# Reading the surface of a fimbrial chaperone, one substitution at a time

## The surface the binder covers

Q: What is the target, and which part of it does the binder cover?

A: The target is a fimbrial biogenesis chaperone from Escherichia coli, and the sequence shown may be only one of its domains. Chaperones of this family escort pilus subunits to the site where the fibre is assembled.

Target sequence: MQLAIRSRIKFFFRPAHLKLTPNDAYLKVTWHQEEGRIKAVNPTPYYITYNKIAVDQNKHLTPVEHGGMIPPFSSTVFALKGRTAPASKVSWVIVNDYGGYQQGESVLE

The modelled binding site mixes several kinds of surface. Lys28 lies in a helix and carries a positive charge. Thr30, His32, Glu34, Lys39, Val41, Asn42, Phe73 and Ser74 lie in strands, and Lys19 and the stretch Pro43, Thr44, Pro45, Tyr46 lie in loops. A binder therefore meets greasy patches, an exposed aromatic ring and charges of both signs.

Q: What is the binder, and how does it sit at the start?

A: It is a nanobody, a single antibody domain that binds mainly through three loops, CDR1, CDR2 and CDR3. Its residues are numbered sequentially along the chain shown, not by an antibody scheme.

Starting binder: QVQLQESGGGLVQPGGSLRLSCAASGSVSSLLFTGWYRQPPGKQREWVATILKDGTLYYADSVKGRFAISRDNAKNTVYLQMNDLKPEDTAVYYCNANRVWEDSWGQGTQVTVSS

Folding the sequences together gives this model.
């Protein structure tokens, strides 16, 4: 069993028998803001899929246009649904390997 | 900008060992993680091992137990200790260092395992 998707499977496909993403993998993602968008960097060998992402400024949430997936060892840029002042947190909902949802928050740098 | 310089490749017999080095210079304080990749002859580049800024280590299944990634922060150098080398480990090995807005690749170092 491999921890990362092999090149033969391509990054956009996950066979059903792959191991679950460890819970702490979501905490390894770093989040960075620029005007109108945020960038998430995934340093792990796991795919990470977000159902919802929002910049959190004192409980005022500005969501991204679309959730999405961050492949292993890569990054994804998410466009925000509006203007926001600089914020210190991002709130997110991930999709686990069973199709369930888990929520959390991370520092926004 | 971060510049990466790999070294330590060479020709070795099956069962042998090599230690690869990836020395980083430039804007190194912003690095988030560093990884080793390899490209076997006629195949696509594949991931080998990664070390995160916090020291967490990840390995591809094909090298787990034989390879060890480590870092010397004083020298801004990441190492790949490769033990029990097999012919299928033959590849050009690349170092990759990642920052928020860009990543950097080294030039590659050849590892050849043959009798």
């Amino acid at each position: 069993m491999q921890l990362a998707i092999r090149s033969r499977i391509k990054f956009f496909f996950r066979p059903a028998h792959l191991k679950l993403t460890p819970n702490d993998a979501y905490l390894k993602v770093t989040w960075h803001q620029e005007e109108g968008r945020i960038k998430a960097v995934n340093p792990t060998p796991y795919y990470i899929t977000y159902n919802k992402i929002a910049v959190d400024q004192n409980k005022h949430l500005t969501p991204v246009e679309h959730g999405g997936m961050i492949p292993p060892f890569s990054s994804t840029v998410f466009a925000l649904k509006g203007r926001t002042a600089p914020a210190s947190k991002v709130s997110w909902v991930i999709v686990n390997d069973y199709g369930g949802y888990q929520q959390g928050e991370s520092v926004l740098e | 900008q971060v510049q990466l310089q790999e070294s330590g490749g060479g020709l070795v017999q099956p069962g042998g060992s090599l230690r690869l080095s990836c020395a980083a210079s430039g804007s190194v304080s912003s690095l988030l993680f560093t990884g080793w990749y390899r490209q076997p002859p006629g195949k696509q580049r594949e991931w080998v091992a990664t070390i995160l800024k916090d020291g967490t280590l990840y390995y591809a299944d094909s090298v787990k137990g034989r390879f060890a990634i480590s870092r010397d922060n004083a020298k801004n150098t990441v190492y790949l200790q490769m033990n029990d080398l097999k012919p299928e480990d033959t590849a050009v090995y690349y170092c990759n260092a990642n920052r928020v807005w860009e990543d950097s690749w080294g030039q590659g170092t050849q590892v050849t395992v043959s009798s």

In the starting model, CDR1 places the binder's Leu32 on Val41 and its Phe33 on Pro43 and Phe73. From CDR2, Thr50 meets Phe73, Leu52 meets Lys28 and Pro43, Asp54 and Thr56 both engage Lys28, and Tyr58 covers Thr44 and Pro45. Trp47, from the framework, rests on Pro45 and Phe73. In CDR3, Val100 touches His32 and its backbone hydrogen-bonds to Lys39, while Trp101 lies against Glu34 and Lys39.

Q: How far can the results be trusted?

A: Structures and outcomes alike are computed, and no experiment has tested any of them. Each round compares a variant with the working design, meaning the best one so far.

## The CDR3 loop

Q: The first round changes Asp103 to Asn, near the end of CDR3. Asp103 has no steady contact with the target. We would like to know, if possible, whether this variant should be considered a downgrade from the working design.

A: No, an upgrade, by a plain margin in the predictions, and it becomes the working design. Asn103 makes no steady target contact either, though the modelled pose shifts. The substitution removes a negative charge while keeping a similar size, but the contacts don't explain the gain.

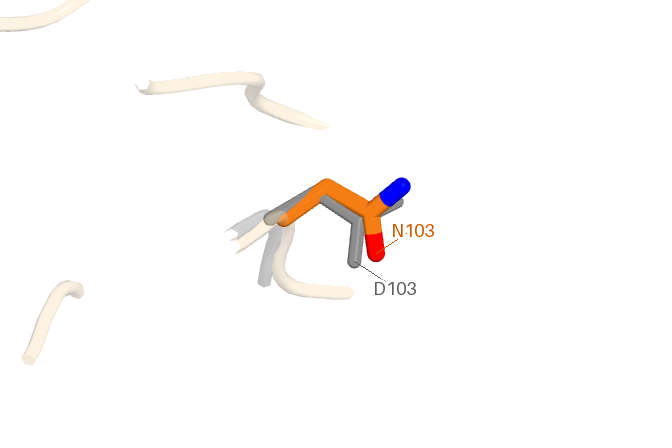
Close-up of Asp103 to Asn, with the old side chain in gray and the new one in orange; target residues would be blue, but none is close enough to be drawn. These views use one predicted model apiece and draw its polar contacts as dashes; the text goes by what most predictions agree on, which may be fewer bonds.

Q: Next comes Asn98 to Arg, at the start of CDR3. Asn98 has no steady contact with the target. Would the Arg98 variant be a stronger or a weaker candidate for binding?

A: Neither; it is predicted to be about equivalent, and the working design stays as it is. The long Arg98 side chain does reach the target and rests against Ser74. That extra contact seems to add little, perhaps because a small polar serine offers no opposite charge for arginine to pair with.

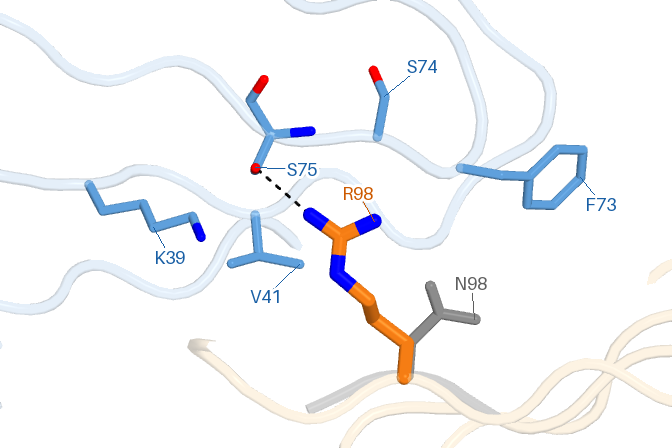
Close-up of Asn98 to Arg, with target residues Lys39, Val41, Phe73, Ser74 and Ser75 drawn.

## CDR1 and CDR2 around Lys28 and Phe73

Q: Asp54, in CDR2, forms a salt bridge with the target's Lys28. Evaluate the effect of Asp54 to Leu on the predicted affinity of the binder for the target.

A: Predicted affinity decreases, by a large margin, and the substitution is not carried forward. The model finds no placement for this variant that it can trust, so no new contacts can be read. A likely reason is lost charge pairing: leucine is uncharged and cannot answer the lysine.

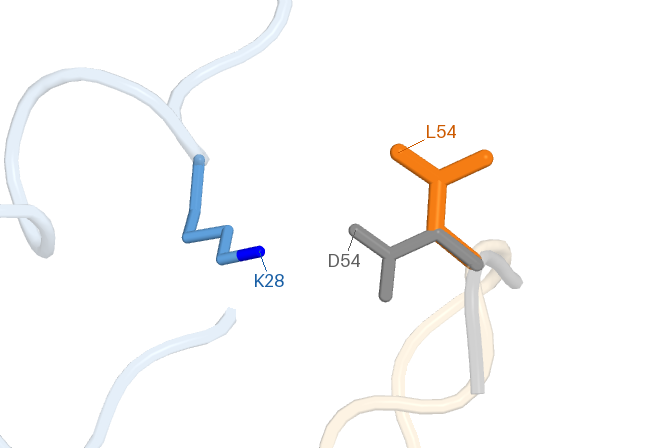
Close-up of Asp54 to Leu, with the variant laid onto the earlier design's pose and target residue Lys28 drawn.

Q: Phe33, in CDR1, lies against Pro43 and Phe73 of the target. With Phe33 to Ile, is predicted binding tightened or loosened?

A: Loosened, by the look of it, and heavily; the working design keeps Phe33. Once more the model settles on no reliable pose. Isoleucine is still greasy but has no aromatic ring, so greasiness alone is probably not enough beside the proline and the phenylalanine.

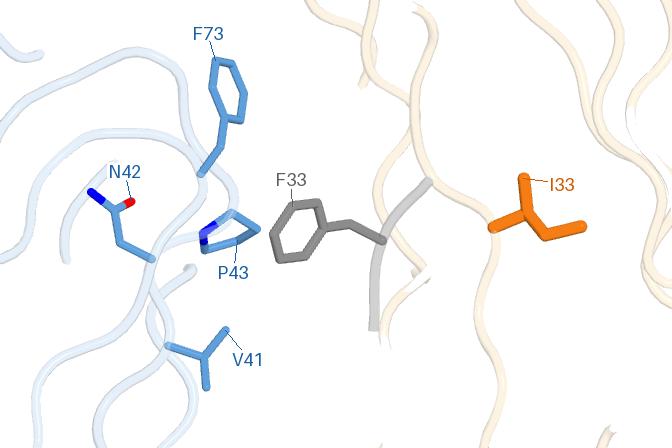
Close-up of Phe33 to Ile, with the variant laid onto the earlier design's pose and target residues Val41, Asn42, Pro43 and Phe73 drawn.

Q: Tyr59 is next to Tyr58 in CDR2 but has no steady contact with the target. Would you keep a Tyr59 to His variant or drop it?

A: Either way; predicted binding doesn't shift, and the working design is unchanged. His59 makes no steady contact either. A side chain that stays off the target has little direct influence on it, which fits the flat result.

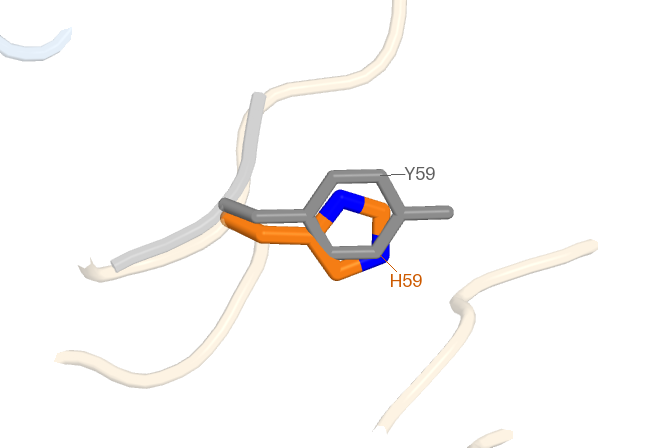
Close-up of Tyr59 to His, where no target residue is close enough to be drawn.

Q: The same position now receives a smaller, greasy side chain, Tyr59 to Val, again replacing a tyrosine that does not steadily touch the target. Should this variant be considered a downgrade from the working design?

A: No, essentially a lateral move in the predictions, so the working design stands. Val59 also has no steady contact. Two quite different replacements leave the outcome about the same, which suggests that this position has some freedom.

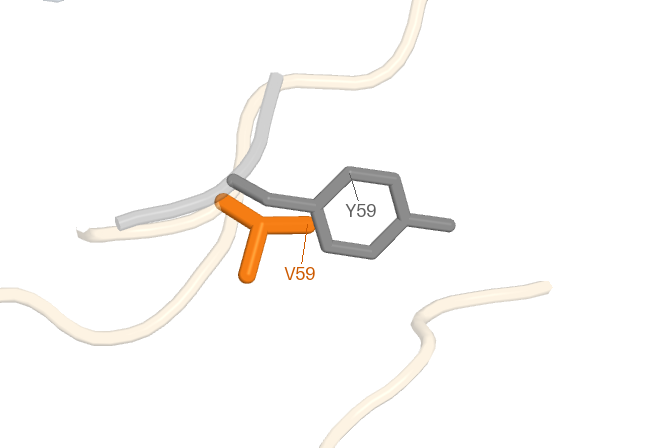
Close-up of Tyr59 to Val, where no target residue is close enough to be drawn.

Q: Thr50, in CDR2, sits against the target's Phe73. Would a Thr50 to Leu variant be a stronger or a weaker candidate for binding?

A: Weaker, it seems, and by a large predicted margin, so Thr50 stays. Leu50 still meets Phe73, so the listed contact survives and cannot explain the loss. Leucine is bulkier than threonine and lacks its hydroxyl; one possibility is that the extra bulk fits poorly here.

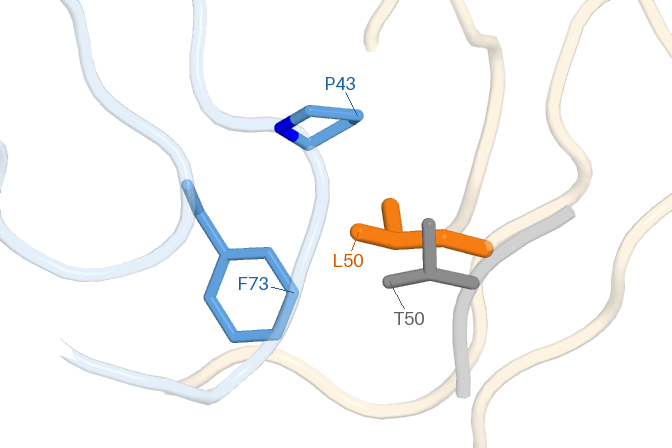
Close-up of Thr50 to Leu, with target residues Pro43 and Phe73 drawn.

Q: This round makes two substitutions together, Phe33 to Ile and Trp101 to Lys. Phe33 lies on Pro43 and Phe73, while Trp101, in CDR3, lies on Glu34 and Lys39. Evaluate their joint effect on predicted affinity.

A: Predicted affinity decreases sharply, and neither substitution is carried forward. The binder lands in a different pose, where Ile33 has no steady contact and Lys101 only grazes the target's Leu27. Phe33 to Ile is already very damaging alone, so it may account for the whole loss. What Lys101 does by itself remains unknown.

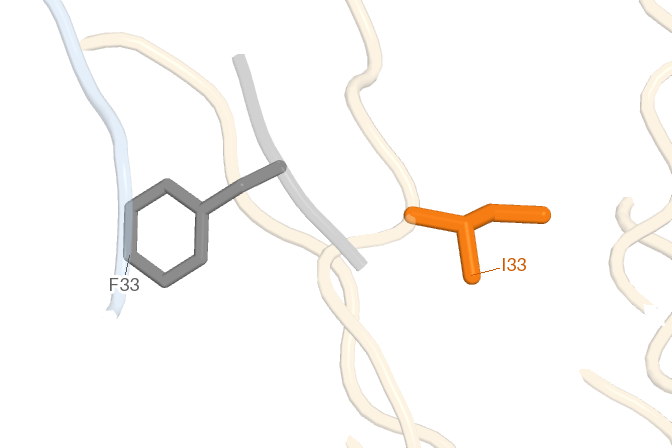
Close-up of Phe33 to Ile from the paired variant, with the old binder laid onto the new pose and no target residue close enough to be drawn.

Q: Thr56, in CDR2, both hydrogen-bonds to Lys28 of the target and lies against it. With Thr56 to Ala, is predicted binding tightened or loosened?

A: Loosened, by the look of it, and by a large margin; the working design keeps Thr56. Ala56 has only a faint contact with Lys28. Alanine is smaller and has no hydroxyl, so the likely cost is the hydrogen bond together with much of the contact.

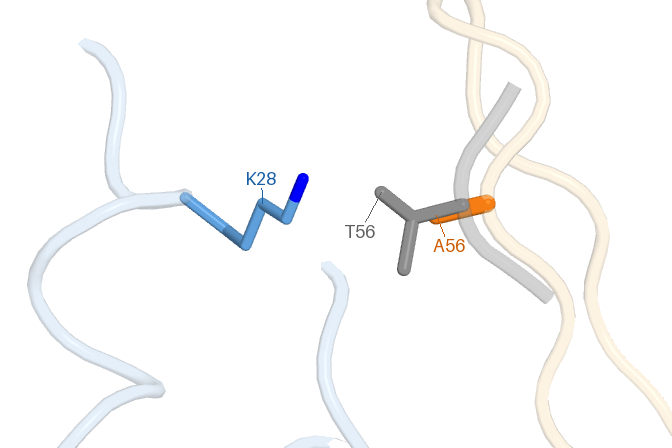
Close-up of Thr56 to Ala, with target residue Lys28 drawn.

## The Pro43 to Tyr46 loop and the Glu34 and Lys39 patch

Q: Tyr58, in CDR2, covers Thr44 and Pro45 in the target's loop. Would you keep a Tyr58 to Pro variant or drop it?

A: Drop it; predicted binding suffers badly, and Tyr58 remains. The model offers no dependable pose to inspect. Proline is much smaller than tyrosine and has no aromatic ring, so it probably cannot cover the same stretch of loop.

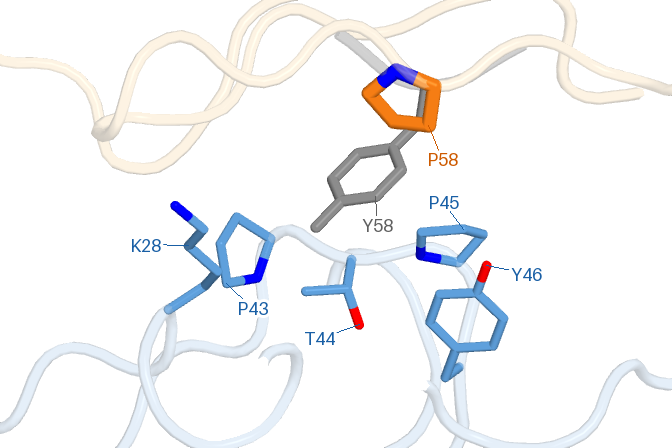
Close-up of Tyr58 to Pro, with the variant laid onto the earlier design's pose and target residues Lys28, Pro43, Thr44, Pro45 and Tyr46 drawn.

Q: Suppose the same tyrosine, with its contacts to Thr44 and Pro45, gives way to a long, charged side chain: Tyr58 to Lys. Is this variant a downgrade from the working design?

A: Yes, a downgrade, and a large one in the predictions, so the working design is untouched. Again there is no pose worth trusting. Lysine has length but no ring, and it brings a positive charge to a site that already contains the target's Lys28, which may be unwelcome.

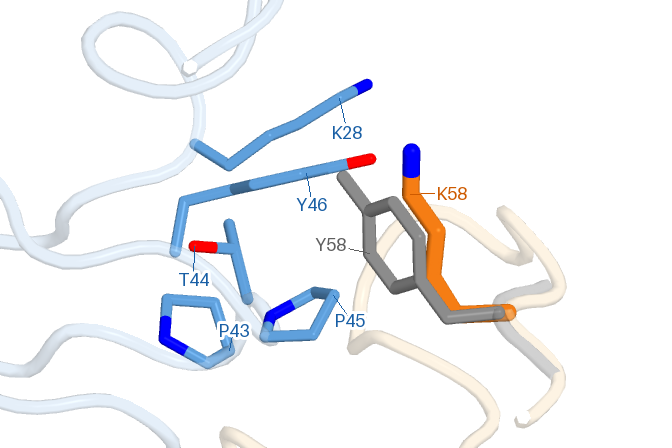
Close-up of Tyr58 to Lys, with the variant laid onto the earlier design's pose and target residues Lys28, Pro43, Thr44, Pro45 and Tyr46 drawn.

Q: Trp101, in CDR3, rests on Glu34 and Lys39 of the target. Would a Trp101 to Tyr variant be a stronger or a weaker candidate for binding?

A: Stronger, it seems, by a plain predicted margin, and it becomes the working design. Tyr101 still lies on Glu34 and Lys39, and elsewhere the binder's Tyr58 gains contact with the target's Tyr46. Tyrosine keeps an aromatic ring but is smaller and carries a hydroxyl, which may suit this charged patch better.

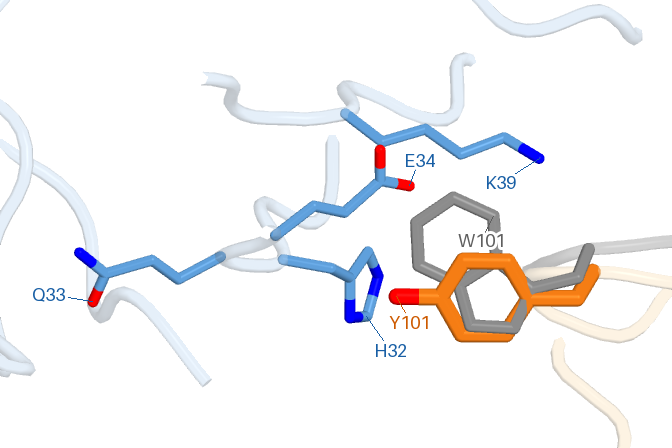
Close-up of Trp101 to Tyr, with target residues His32, Gln33, Glu34 and Lys39 drawn.

Q: In the new working design, Tyr58 touches Thr44, Pro45 and Tyr46. Evaluate the effect of Tyr58 to Asn on predicted affinity.

A: Predicted affinity decreases by a large margin, and the substitution is set aside. No reliable pose emerges. Asparagine is polar but short and without a ring, so it probably leaves much of this loop uncovered.

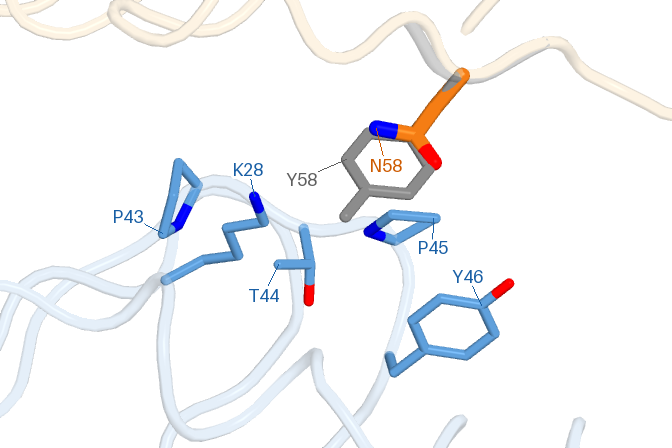
Close-up of Tyr58 to Asn, with the variant laid onto the earlier design's pose and target residues Lys28, Pro43, Thr44, Pro45 and Tyr46 drawn.

## CDR1 and CDR3 across the strands

Q: Two substitutions arrive together, Leu32 to Phe and Val100 to Gln. Leu32, in CDR1, lies on Val41; Val100, in CDR3, touches His32 and hydrogen-bonds to Lys39 through its own backbone. With both in place, is predicted binding tightened or loosened?

A: Loosened, it appears, and heavily, so both are left out. Phe32 still meets Val41, but Gln100 has no steady contact and the pose shifts. Asn98 gains a hydrogen bond to Ser75, and Tyr101 now touches Thr30 and His32 but leaves Glu34. Thr56 no longer lies against Lys28, and Tyr58 loses Tyr46. The lost contacts plausibly outweigh the new ones, but the round cannot say which substitution is responsible.

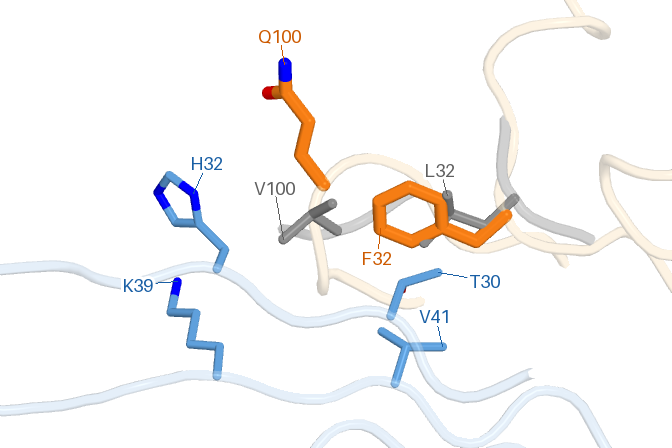
Close-up of Leu32 to Phe and Val100 to Gln, with target residues Thr30, His32, Lys39 and Val41 drawn.

Q: Another pair follows: Phe33 to Tyr, where Phe33 lies on Pro43 and Phe73, and Glu102 to Asp in CDR3, where Glu102 has no steady target contact. Would you keep this variant or drop it?

A: Keep it; predicted binding improves plainly, and the pair enters the working design. Tyr33 holds on to Pro43 and Phe73, and its side chain adds a hydrogen bond to the backbone of Phe73. Asp102 still has no steady contact, and the binder's Asp61 loses a salt bridge with Lys19 of the target. The new hydrogen bond is a reasonable explanation, but the two substitutions were not separated, so the credit stays shared.

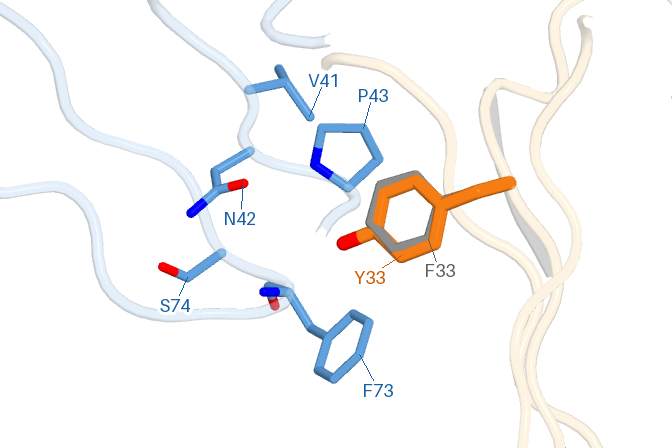
Close-up of Phe33 to Tyr, with target residues Val41, Asn42, Pro43, Phe73 and Ser74 drawn.

Q: Tyr33 now touches Pro43 and Phe73 and hydrogen-bonds to the backbone of Phe73. If it is cut back by Tyr33 to Gly, should the variant be considered a downgrade?

A: Yes, a downgrade, with a large predicted loss, and Tyr33 stays in the working design. Gly33 has no steady contact, and the binder adopts a different pose. Glycine has no side chain to supply either the ring or the hydrogen bond, which probably removes an anchor.

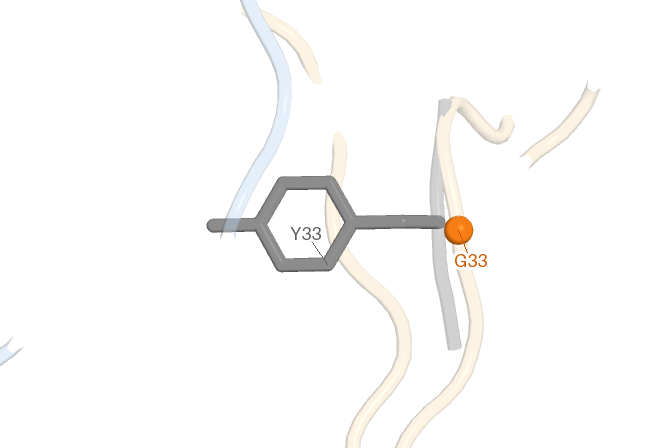
Close-up of Tyr33 to Gly, with the old binder laid onto the new pose and no target residue close enough to be drawn.

Q: Here Tyr33 to Trp is combined with Asp54 to Tyr. Tyr33 has the contacts just described, and Asp54 holds its salt bridge with Lys28. Would the double variant be a stronger or a weaker candidate for binding?

A: Weaker, it seems, by a large predicted margin, so neither substitution is kept. The model gives no trustworthy pose. Losing the negative charge opposite Lys28 could be enough to explain this, since Asp54 to Leu also does great harm. Whether Trp33 alone would be tolerated is left open.

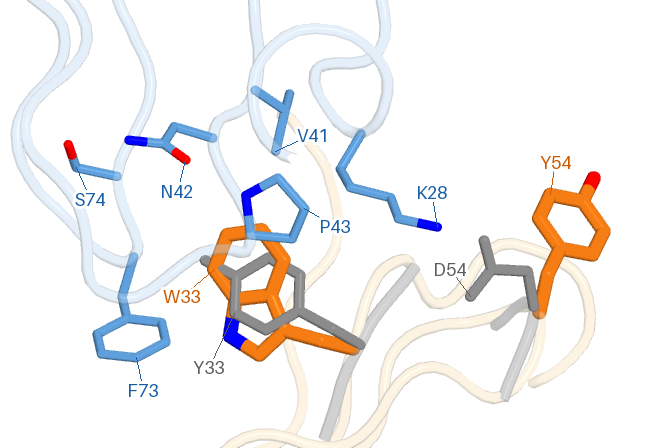
Close-up of Tyr33 to Trp and Asp54 to Tyr, with the variant laid onto the earlier design's pose and target residues Lys28, Val41, Asn42, Pro43, Phe73 and Ser74 drawn.

## CDR2 between Lys28 and the loop

Q: Leu52, in CDR2, lies against both Lys28 and Pro43 of the target. Evaluate the effect of Leu52 to Phe on predicted affinity.

A: Predicted affinity decreases by a large margin, and Leu52 is retained. There is no confident placement from which to read new contacts. Phenylalanine is also greasy but larger, so a lack of room is a plausible, unproven cause.

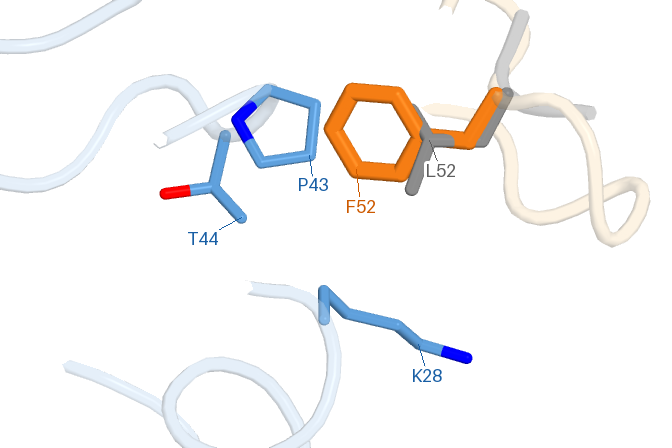
Close-up of Leu52 to Phe, with the variant laid onto the earlier design's pose and target residues Lys28, Pro43 and Thr44 drawn.

Q: Tyr58 covers Thr44, Pro45 and Tyr46. With Tyr58 to Met, a flexible and greasy replacement, is predicted binding tightened or loosened?

A: Loosened, by the look of it, by a plain margin, and the working design keeps Tyr58. Met58 still touches Thr44 and Pro45 and adds Leu20, but the contact with Tyr46 is gone. Tyr33 also loses its hydrogen bond to the backbone of Phe73. Methionine has no aromatic ring, which may be why it replaces tyrosine only in part.

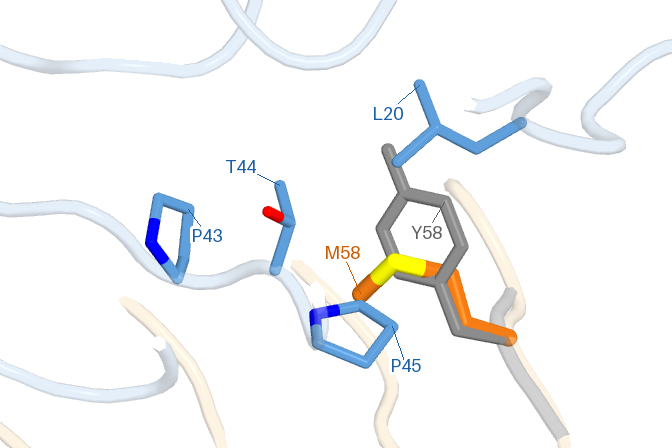
Close-up of Tyr58 to Met, with the old binder laid onto the new pose and target residues Leu20, Pro43, Thr44 and Pro45 drawn.

## What this target wants from a binder

Q: Which design ends up best?

A: The best is the working design after the Phe33 to Tyr and Glu102 to Asp round. It also carries Asp103 to Asn and Trp101 to Tyr, and it is predicted to be far better than the start.

Final binder: QVQLQESGGGLVQPGGSLRLSCAASGSVSSLLYTGWYRQPPGKQREWVATILKDGTLYYADSVKGRFAISRDNAKNTVYLQMNDLKPEDTAVYYCNANRVYDNSWGQGTQVTVSS

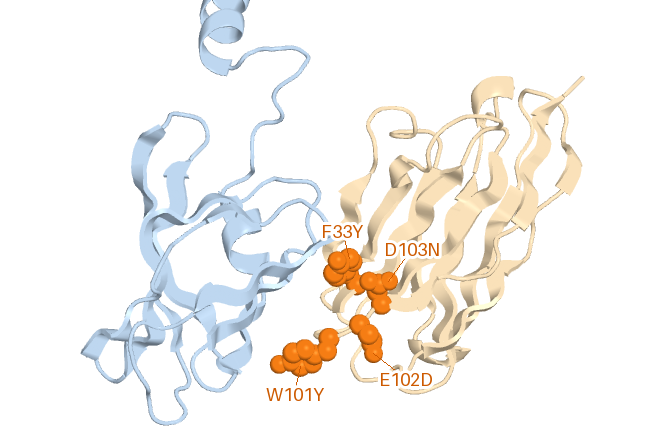
The whole final complex, with the target in pale blue, the binder in pale orange and the side chains that differ from the start as orange spheres.

Q: What do the predictions favor at each part of the surface?

A: Facing Lys28, they favor a negative charge at position 54 and a small side chain with a hydroxyl at 56; leucine at 54 and alanine at 56 both cost a great deal. Against Pro43 and Phe73, they favor an aromatic ring at 33. Tyrosine does well there, though it arrived with Asp102, while isoleucine and glycine do badly and tryptophan was never tested alone.

Over the loop from Thr44 to Tyr46, tyrosine at 58 is the clearest preference: proline, lysine, asparagine and methionine all fall short, methionine less severely. Next to Glu34 and Lys39, tyrosine at 101 is favored over tryptophan, and in the final model it hydrogen-bonds to Glu34.

Q: What is best avoided, and what stays open?

A: The predictions advise against added bulk at 50 and 52, where leucine and phenylalanine respectively are costly even though both are greasy. Leu32 and Val100 are best left alone for now, since changing them together does harm that cannot be assigned to either. Position 59 accepts histidine or valine, and 98 accepts arginine, without a predicted change. Asparagine at 103 is favored for reasons the contacts do not show, a reminder that a residue off the interface can still matter.